A nanobody aimed at this site has to satisfy two kinds of chemistry at once. One part is a greasy pocket between a helix and the neighbouring strands, which rewards a buried nonpolar side chain. Around it lie an exposed strand edge, a loop with acidic and nonpolar residues, and scattered charges of both signs. A side chain that suits one patch can easily be wrong a few ångströms away.

The target is annotated as a bacterial pleckstrin homology domain-containing protein from Nitrososphaerota, and the sequence may be a single domain of it. The binder is a nanobody (VHH) of 118 residues. Every verdict on binding below rests on a model's estimate of the interface; the structures were computed too, and nothing was measured.

Target: MEYCEFLNEILKIGSDVRFVGMYDDNFKKITDGYQADVITHLSREEMQNSVRYDMKRWETYKMFHNQLGDTQFAMIKYDKAILITFSFNKSDYLRVSLEPDSDYKQIIEKIQSMIMKNPVIKAS

Starting nanobody: QVQLVESGGGLVQPGGSLRLSCVDSRSDFDKYNKNWYRQAPGKERELVAALLRKGRTYYADSVKGRFTISRDNAKNTVYLQMRDLKPEDTAVYYCNLRKGGFFDDDPWGQGTQVTVSS

Predicted starting complex, target first:
Amino acid sequence: MEYCEFLNEILKIGSDVRFVGMYDDNFKKITDGYQADVITHLSREEMQNSVRYDMKRWETYKMFHNQLGDTQFAMIKYDKAILITFSFNKSDYLRVSLEPDSDYKQIIEKIQSMIMKNPVIKAS
Amino acid sequence: QVQLVESGGGLVQPGGSLRLSCVDSRSDFDKYNKNWYRQAPGKERELVAALLRKGRTYYADSVKGRFTISRDNAKNTVYLQMRDLKPEDTAVYYCNLRKGGFFDDDPWGQGTQVTVSS
């Protein structure tokens, strides 16, 4: 399954999924997409800046790898949105934005199941 | 090439009104979510108002009750009616049209300056 197809399947989980993005090991955008009917509180440029700050945080999380194992995901809940970053294919990062009133626990579990069940390859 | 053209900015006294316009030449205008952002000097760009393609609206708390977003699909135009303007509304106002899916092109206009001072 291509990254774009995989991300589109995440958007199909429901309308509470606002945004999906895939980023390489330098947090450079590979592809991203928005839900059809979503209020965009952050501009695309601001979203890209947010990704760069995630890169800095992930370097810190790797510090405890030997004691705690691999970082699976990190979540920040704002009043107007939830931002979640998942480790993906050991080298890439999946980023998802959710509505703040979503059932985010169930959505996270579904996304993790989708990652484990569906081998995803980069577009050639 | 896609071009968005904002107009209607200017200098106005506190309590005054302005109507901003944004014209988009594309034939699929009705399929875009319409957004007005603003950016004051030294500040980040902020979403001020949105009109989603299905009709849902959003207003930032700082402008709720004073600003109204609307559209004219026949003219490919989105409007921001601003009333009871305050000095803190001083900014460059940008329209931005966003279609869902995996599009990399989020067109912006050049912006229109709104200055509220006595």

Numbering runs sequentially along each chain, so it won't match the usual antibody schemes. In the starting model, the binder's CDR3 did much of the work. Its Phe102 filled the pocket formed by the target's Cys4, Leu7, Asn8, Leu11 and Val20, beside Asp32 and Gly33. Its Asp104 and Asp106 formed salt bridges with the target's Lys29 and Arg44. CDR2 covered the target's loop at Asp37, Ile39 and His41, while framework Tyr37 hydrogen-bonded to Thr40.

Each mutant below was built on the best design so far and compared with it.

## Mutant 1: Gly101→His

Gly101 sits in the middle of CDR3, next to Phe102. It paired with the target's Tyr34, backbone to backbone, through a hydrogen bond. The mutation put an imidazole ring where there had been no side chain.

This mutant was far less likely to bind, by the model, so the starting design stayed in place. The model gave no trustworthy placement for His101, so its new contacts can't be read. A likely reason is size: glycine leaves room for close backbone pairing, and a ring may not.

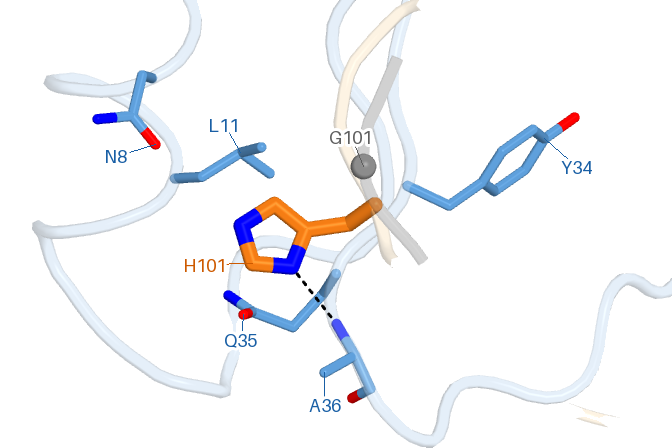
Close-up of Gly101→His, with the old side chain in gray, the new one in orange and target residues including Tyr34, Gln35 and Ala36 in blue. Each close-up shows one of several predicted models, with close polar atoms joined by dashes; a bond that most other predictions lack is treated as absent in the text.

## Mutant 2: Phe102→Met

Phe102, near the tip of CDR3, was the residue buried in the target's pocket, touching Cys4, Leu7, Asn8, Leu11, Val20, Asp32 and Gly33. Methionine is also nonpolar, but flexible and without a ring.

In silico the two were level, and the starting design was kept. Met102 still packed against the target's Cys4, Leu7, Asn8, Asp32 and Gly33, but no longer reached Leu11 or Val20. Several neighbouring contacts also went, including the binder's Arg98 hydrogen bond to Tyr34 and the Phe103 backbone hydrogen bond to Arg44. Perhaps keeping a nonpolar group in the pocket was enough to offset those losses.

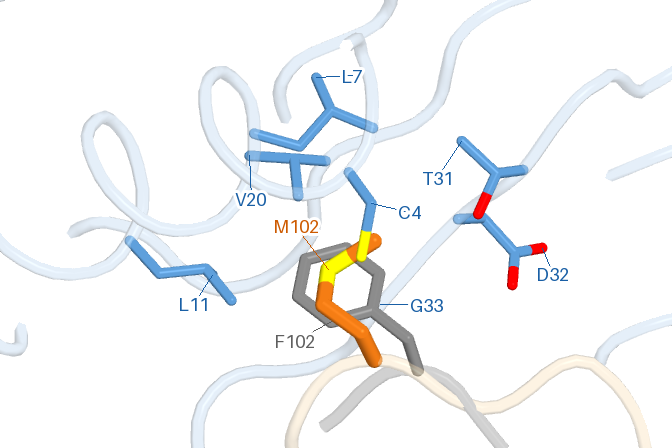
Close-up of Phe102→Met with the target's pocket residues, among them Cys4, Leu7, Leu11 and Val20.

## Mutant 3: Arg56→Met

Arg56 lies toward the end of CDR2. It made only slight contact with the target's Asp37 and Ile39. The mutation removed its positive charge but kept a long side chain.

The model predicted a large loss of binding, and the mutant was dropped. Met56 had no reliable modelled position. Contacts as slight as those of Arg56 don't explain so large a drop, though losing a positive charge near the acidic Asp37 may have contributed.

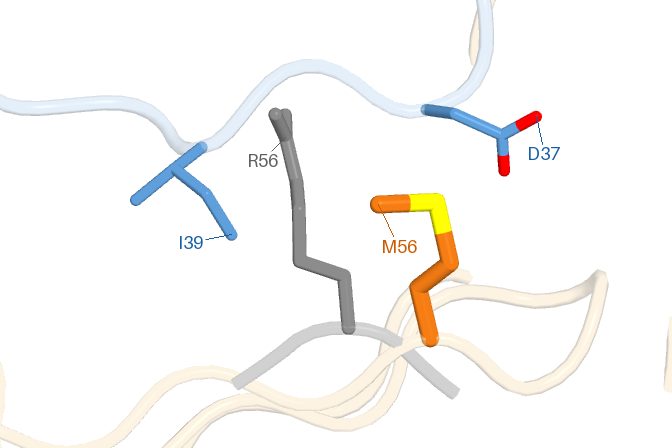
Close-up of Arg56→Met beside the target's Asp37 and Ile39.

## Mutant 4: Leu52→Trp

Leu52, also in CDR2, packed against the target's Asp37 and Ile39. Tryptophan offers a much larger aromatic surface for the same loop.

It underperformed in silico by a wide margin, leaving the starting design as the reference. The model could not place Trp52 with confidence, so there are no contacts to interpret. The likeliest problem is bulk, in a spot that had been filled by a mid-sized side chain.

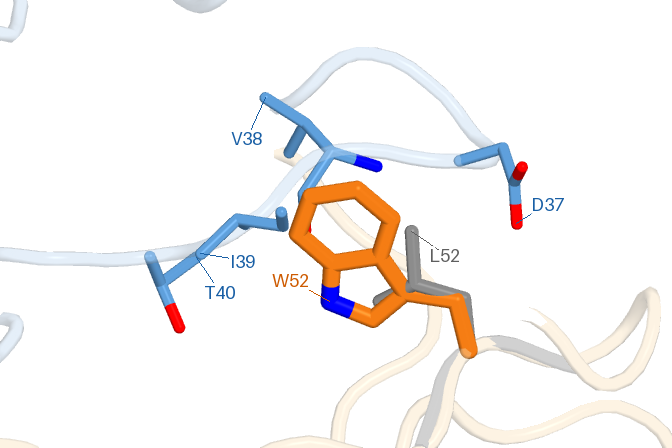
Close-up of Leu52→Trp, the variant laid onto the earlier design's pose, with the target's Asp37, Val38, Ile39 and Thr40.

## Mutant 5: Arg53→Thr

Arg53 is the neighbour of Leu52 in CDR2. It only grazed the target's Ala36 and Asp37. Threonine is shorter, uncharged and still polar.

This mutation was predicted to improve binding, and the mutant became the best design so far. Thr53 made just a slight contact with Asp37, even less than the arginine had. The contacts therefore don't explain the gain; they show only that a long, charged side chain wasn't needed here.

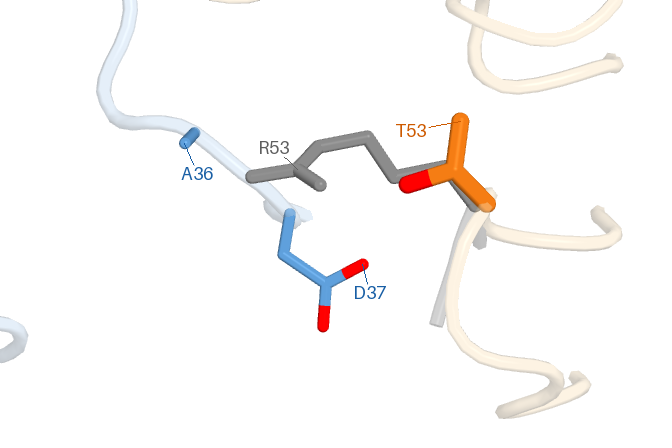
Close-up of Arg53→Thr with the target's Ala36 and Asp37.

## Mutant 6: Asp104→Tyr

In the Thr53 design, CDR3 residue Asp104 formed salt bridges with two target residues, Lys29 and Arg44, although it also sat near the acidic Asp32. Tyrosine swapped the negative charge for a large aromatic ring.

Binding was predicted to be impaired, so Asp104 stayed. Tyr104 made only light contact with the target's Cys4 and Thr31. The probable cause is the loss of a negative charge facing two positive ones.

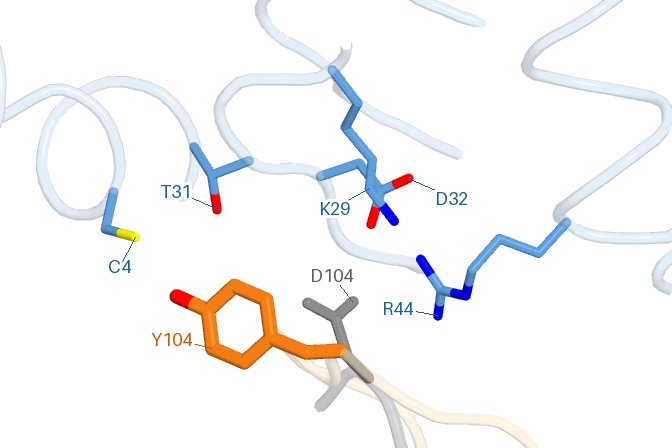
Close-up of Asp104→Tyr with target residues including Lys29, Asp32 and Arg44.

## Mutant 7: Arg98→Ile

Arg98 opens the part of CDR3 that meets the target. In the Thr53 design it packed against the target's Tyr34 but lay close to Arg44, another positive charge. Isoleucine is nonpolar, compact and neutral.

The mutant outperformed its parent in silico and was carried forward, so the best design so far now held both Thr53 and Ile98. Ile98 packed against the target's Tyr34 and Thr40, while the binder's Trp108 lost its packing on Glu45. Relief from the repulsion with Arg44 is a reasonable explanation.

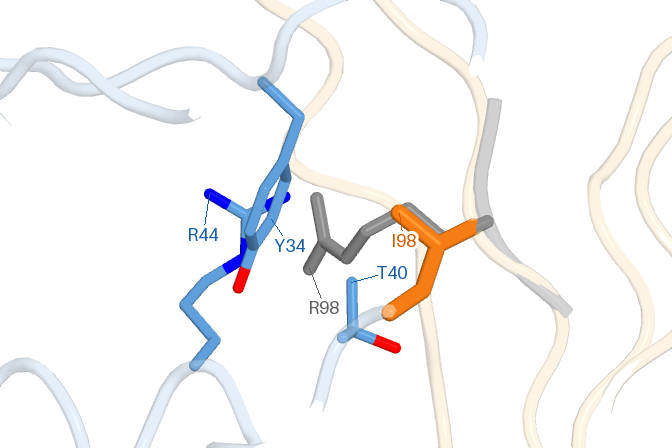
Close-up of Arg98→Ile with the target's Tyr34, Thr40 and Arg44.

## Mutant 8: Tyr58→Ser

Tyr58, just after the CDR2 loop, packed its ring against the target's Ile39 and His41 and hydrogen-bonded to Lys80. Serine kept a hydroxyl but gave up the ring.

By the model, this one was less likely to bind, and Tyr58 was retained. Ser58 still packed on Ile39 but lost both His41 and Lys80. It is probably too small to cover what the tyrosine had covered.

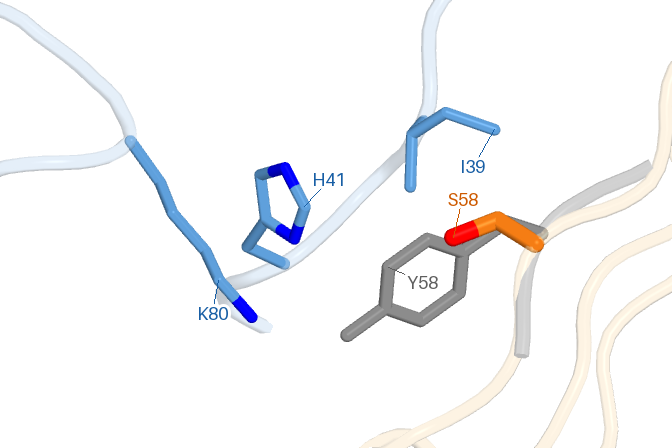
Close-up of Tyr58→Ser with the target's Ile39, His41 and Lys80.

## Mutant 9: Leu52→Ser

Position 52 came up again. In the best design so far, Leu52 packed against the target's Asp37, Val38 and Ile39. Serine is small and polar.

The prediction barely moved, and Leu52 was kept. Ser52 exchanged that packing for a hydrogen bond to Asp37. Nearby, the binder's Asn33 and Thr53 gained hydrogen bonds to the target's backbone at Val38 and Ala36, while Tyr37 lost its hydrogen bonds to Thr40. These gains and losses may roughly have cancelled.

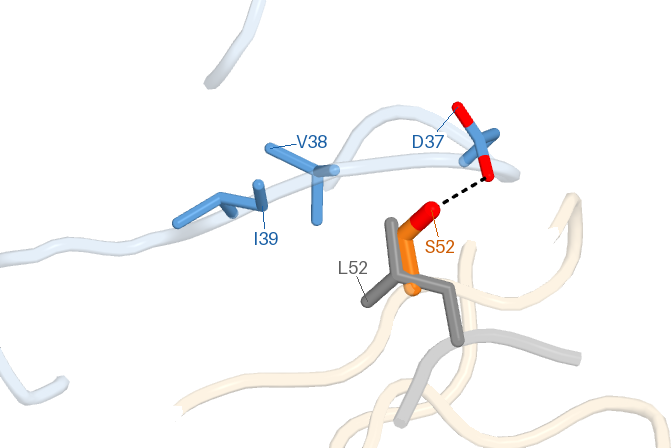
Close-up of Leu52→Ser with the target's Asp37, Val38 and Ile39.

## Mutant 10: Tyr58→Arg

The same tyrosine, with its packing on the target's Ile39 and His41 and its hydrogen bond to Lys80, was next replaced by arginine, which is long and positively charged.

Predicted binding fell sharply, and Tyr58 remained. The model found no dependable position for Arg58. Like serine, arginine lacks the aromatic ring, and it also brings a positive charge toward the target's Lys80, which could explain the larger drop.

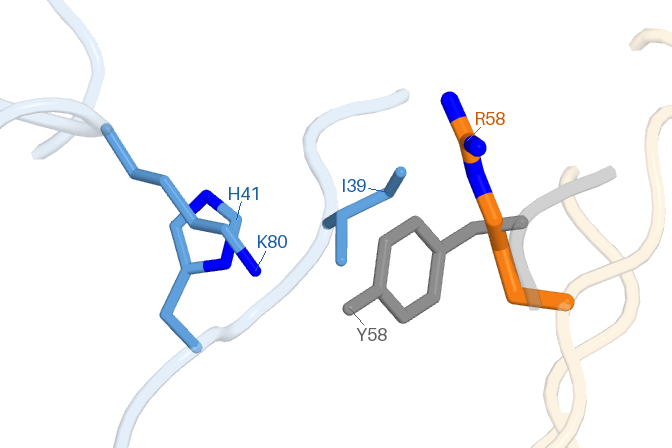
Close-up of Tyr58→Arg with the target's Ile39, His41 and Lys80.

## Mutant 11: Ile98→Tyr

Ile98 packed against the target's Tyr34 and Thr40. Tyrosine offered a bigger surface and a hydroxyl at the same place.

It underperformed in silico, and Ile98 stayed. Yet Tyr98 kept both packing contacts and added a hydrogen bond to the target's backbone at Val38. The contacts alone don't account for the result; an extra hydrogen bond in a model is no guarantee of a better prediction.

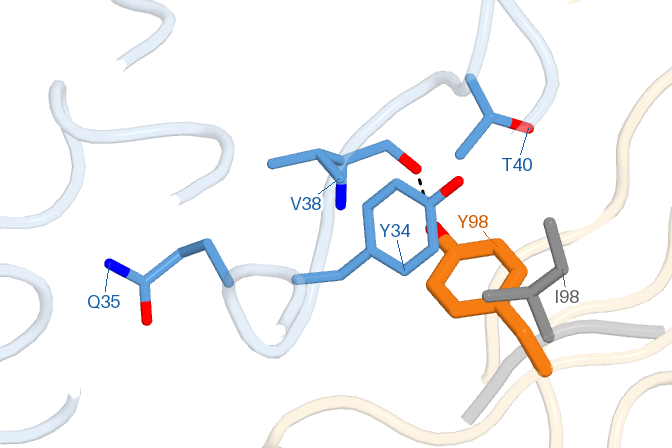
Close-up of Ile98→Tyr with the target's Tyr34, Gln35, Val38 and Thr40.

## Mutant 12: Phe102→Leu

Back in the pocket, Phe102 still touched the target's Cys4, Leu7, Asn8, Leu11, Val20, Asp32 and Gly33. Leucine is nonpolar but smaller.

The model saw no real difference, so the phenylalanine was kept. Leu102 held on to Cys4, Leu7, Asn8 and Asp32 and gave up the rest. As with methionine, a nonpolar side chain seems to have been tolerated even with less contact.

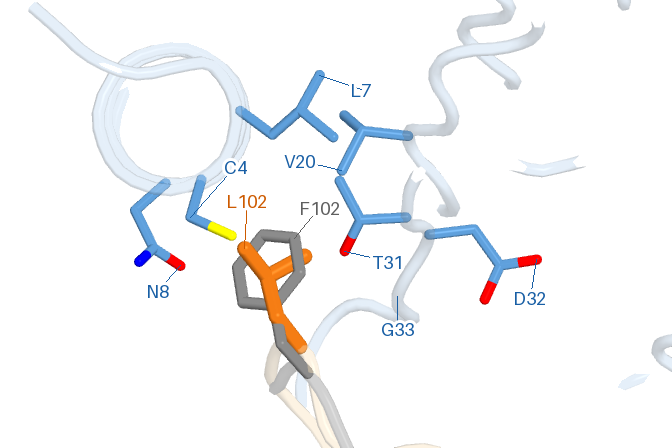
Close-up of Phe102→Leu with target pocket residues including Cys4, Leu7, Asn8 and Val20.

## Mutant 13: Phe102→Tyr

Tyrosine keeps the ring of Phe102 and adds one hydroxyl, a small test of how greasy the target's pocket is.

Binding was predicted to be impaired, and Phe102 stayed. Tyr102 left the pocket, only brushing the target's Asp32, Gly33, Tyr34 and Arg44. The binder's Phe103 packed on Cys4 and Leu7 instead, losing its backbone hydrogen bond to Arg44. The likely reason is that burying the polar hydroxyl there is unfavourable.

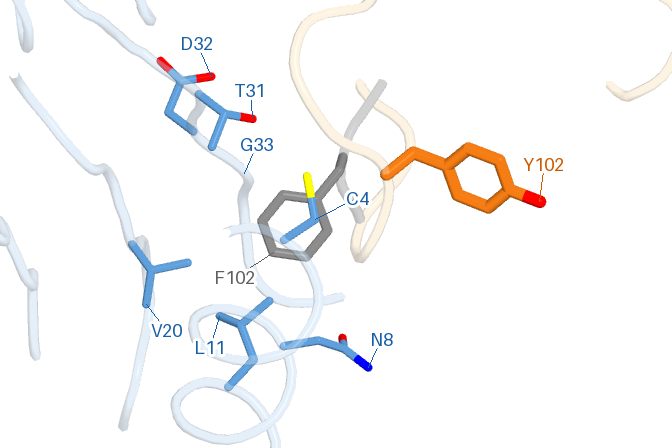
Close-up of Phe102→Tyr with target residues including Cys4, Asn8, Leu11 and Val20.

## Mutant 14: Phe102→His

Histidine also puts a ring in place of Phe102 in the target's pocket, but a smaller and more polar one.

This mutant was less likely to bind, by the model, and was set aside. His102 made only light contact with the target's Asp32, Gly33 and Arg44. Phe103 again moved in, against Cys4, Leu7 and Asn8, and the salt bridge from the binder's Asp104 to Lys29 disappeared. Polarity is again the simplest explanation.

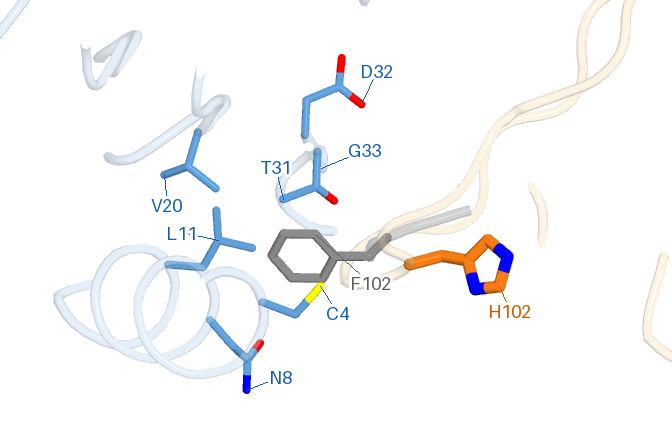
Close-up of Phe102→His with target residues including Cys4, Asn8, Leu11 and Val20.

## Mutant 15: Phe102→Thr

Threonine, replacing the same pocket-filling Phe102, is small and carries a hydroxyl.

It too was predicted to impair binding, so Phe102 held its place. Thr102 did stay against the target's Cys4, Leu7, Asn8 and Asp32, and hydrogen-bonded to Asn8 through both backbone and side chain. Those bonds evidently didn't compensate in the model, perhaps because threonine is both smaller and more polar than phenylalanine.

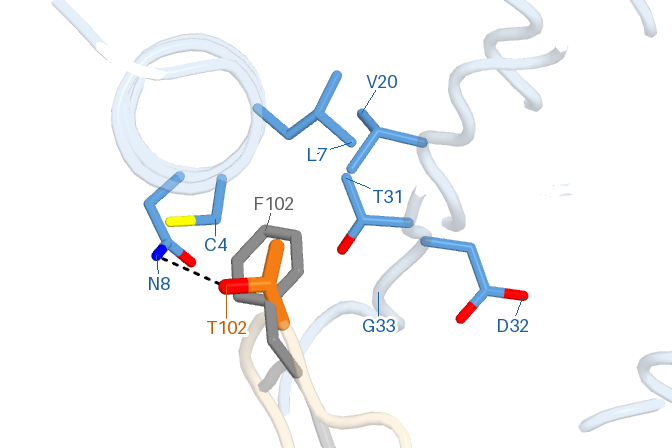
Close-up of Phe102→Thr with target residues including Cys4, Leu7, Asn8 and Val20.

## Mutant 16: Lys54→Asp

Lys54, in CDR2, packed against the target's acidic Asp37. The mutation reversed its charge.

The mutant underperformed in silico, and Lys54 was retained. Asp54 still packed on Asp37, now with two negative charges close together. The binder's Arg56 gained a hydrogen bond to the backbone of Asp37, but Leu52 lost its contact with Val38. Charge repulsion is the likely cause.

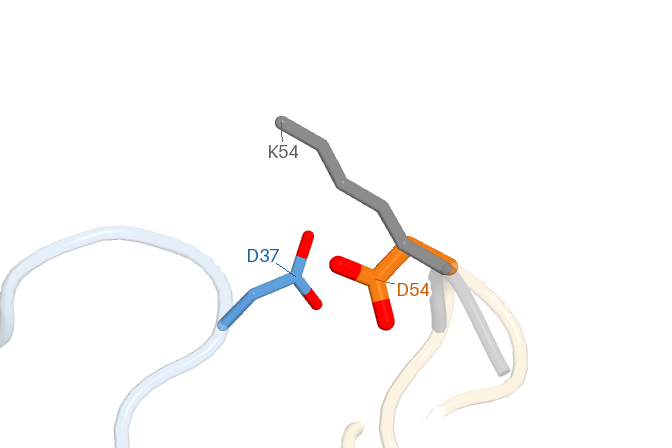
Close-up of Lys54→Asp with the target's Asp37.

## Mutant 17: Gly101→Ile

Gly101 still shared its backbone hydrogen bond with the target's Tyr34. Isoleucine adds a branched, nonpolar side chain.

Predicted binding dropped by a large margin, and Gly101 stayed. Ile101 kept no lasting contact with the target, and the backbone hydrogen bond was gone. As with histidine, a side chain probably takes up room that this pairing needs.

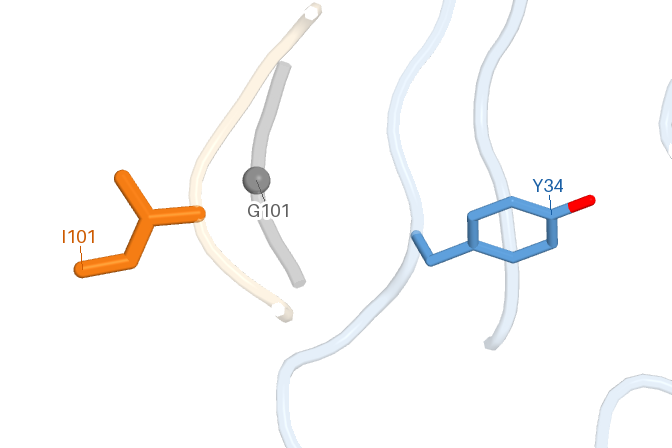
Close-up of Gly101→Ile with the target's Tyr34.

## The best design overall

The overall best was the design carrying Arg53→Thr/Arg98→Ile, predicted to bind far better than the start. The model was only moderately confident in its interface.

Final nanobody: QVQLVESGGGLVQPGGSLRLSCVDSRSDFDKYNKNWYRQAPGKERELVAALLTKGRTYYADSVKGRFTISRDNAKNTVYLQMRDLKPEDTAVYYCNLIKGGFFDDDPWGQGTQVTVSS

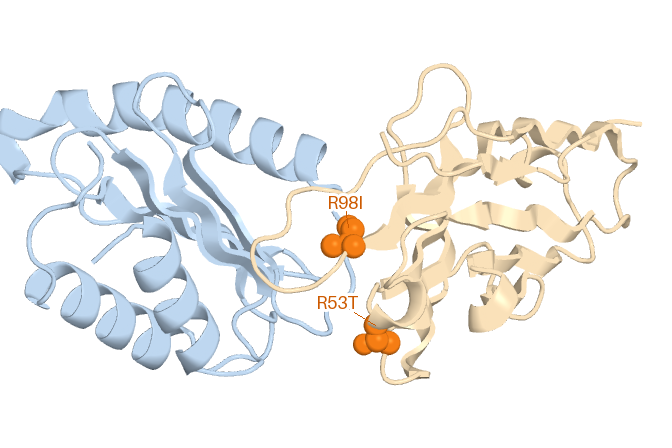
The whole final complex, target in pale blue and binder in pale orange, with the changed side chains, Thr53 and Ile98, as orange spheres.

## What this target wants from a binder

The predictions favor a nonpolar side chain at 102 for the pocket around the target's Cys4, Leu7 and Asn8. Phenylalanine, methionine and leucine came out level, while tyrosine, histidine and threonine all fell behind. Next to it, they favor glycine at 101, where both side chains tried cost a great deal.

Charge should complement the target. An acid at 104 suits Lys29 and Arg44, and lysine at 54 suits Asp37 better than an acid does. At 98, near Arg44, isoleucine did better than arginine and also better than tyrosine, so neutrality isn't the whole story.

Tyrosine at 58 appears valuable for covering Ile39 and His41 and reaching Lys80. Position 52 accepted leucine or serine, but not tryptophan. Threonine is favored over arginine at 53, and arginine over methionine at 56, though the contacts explain neither well.

What to avoid, then, is polar groups in the pocket, any side chain at 101, and like charges facing each other.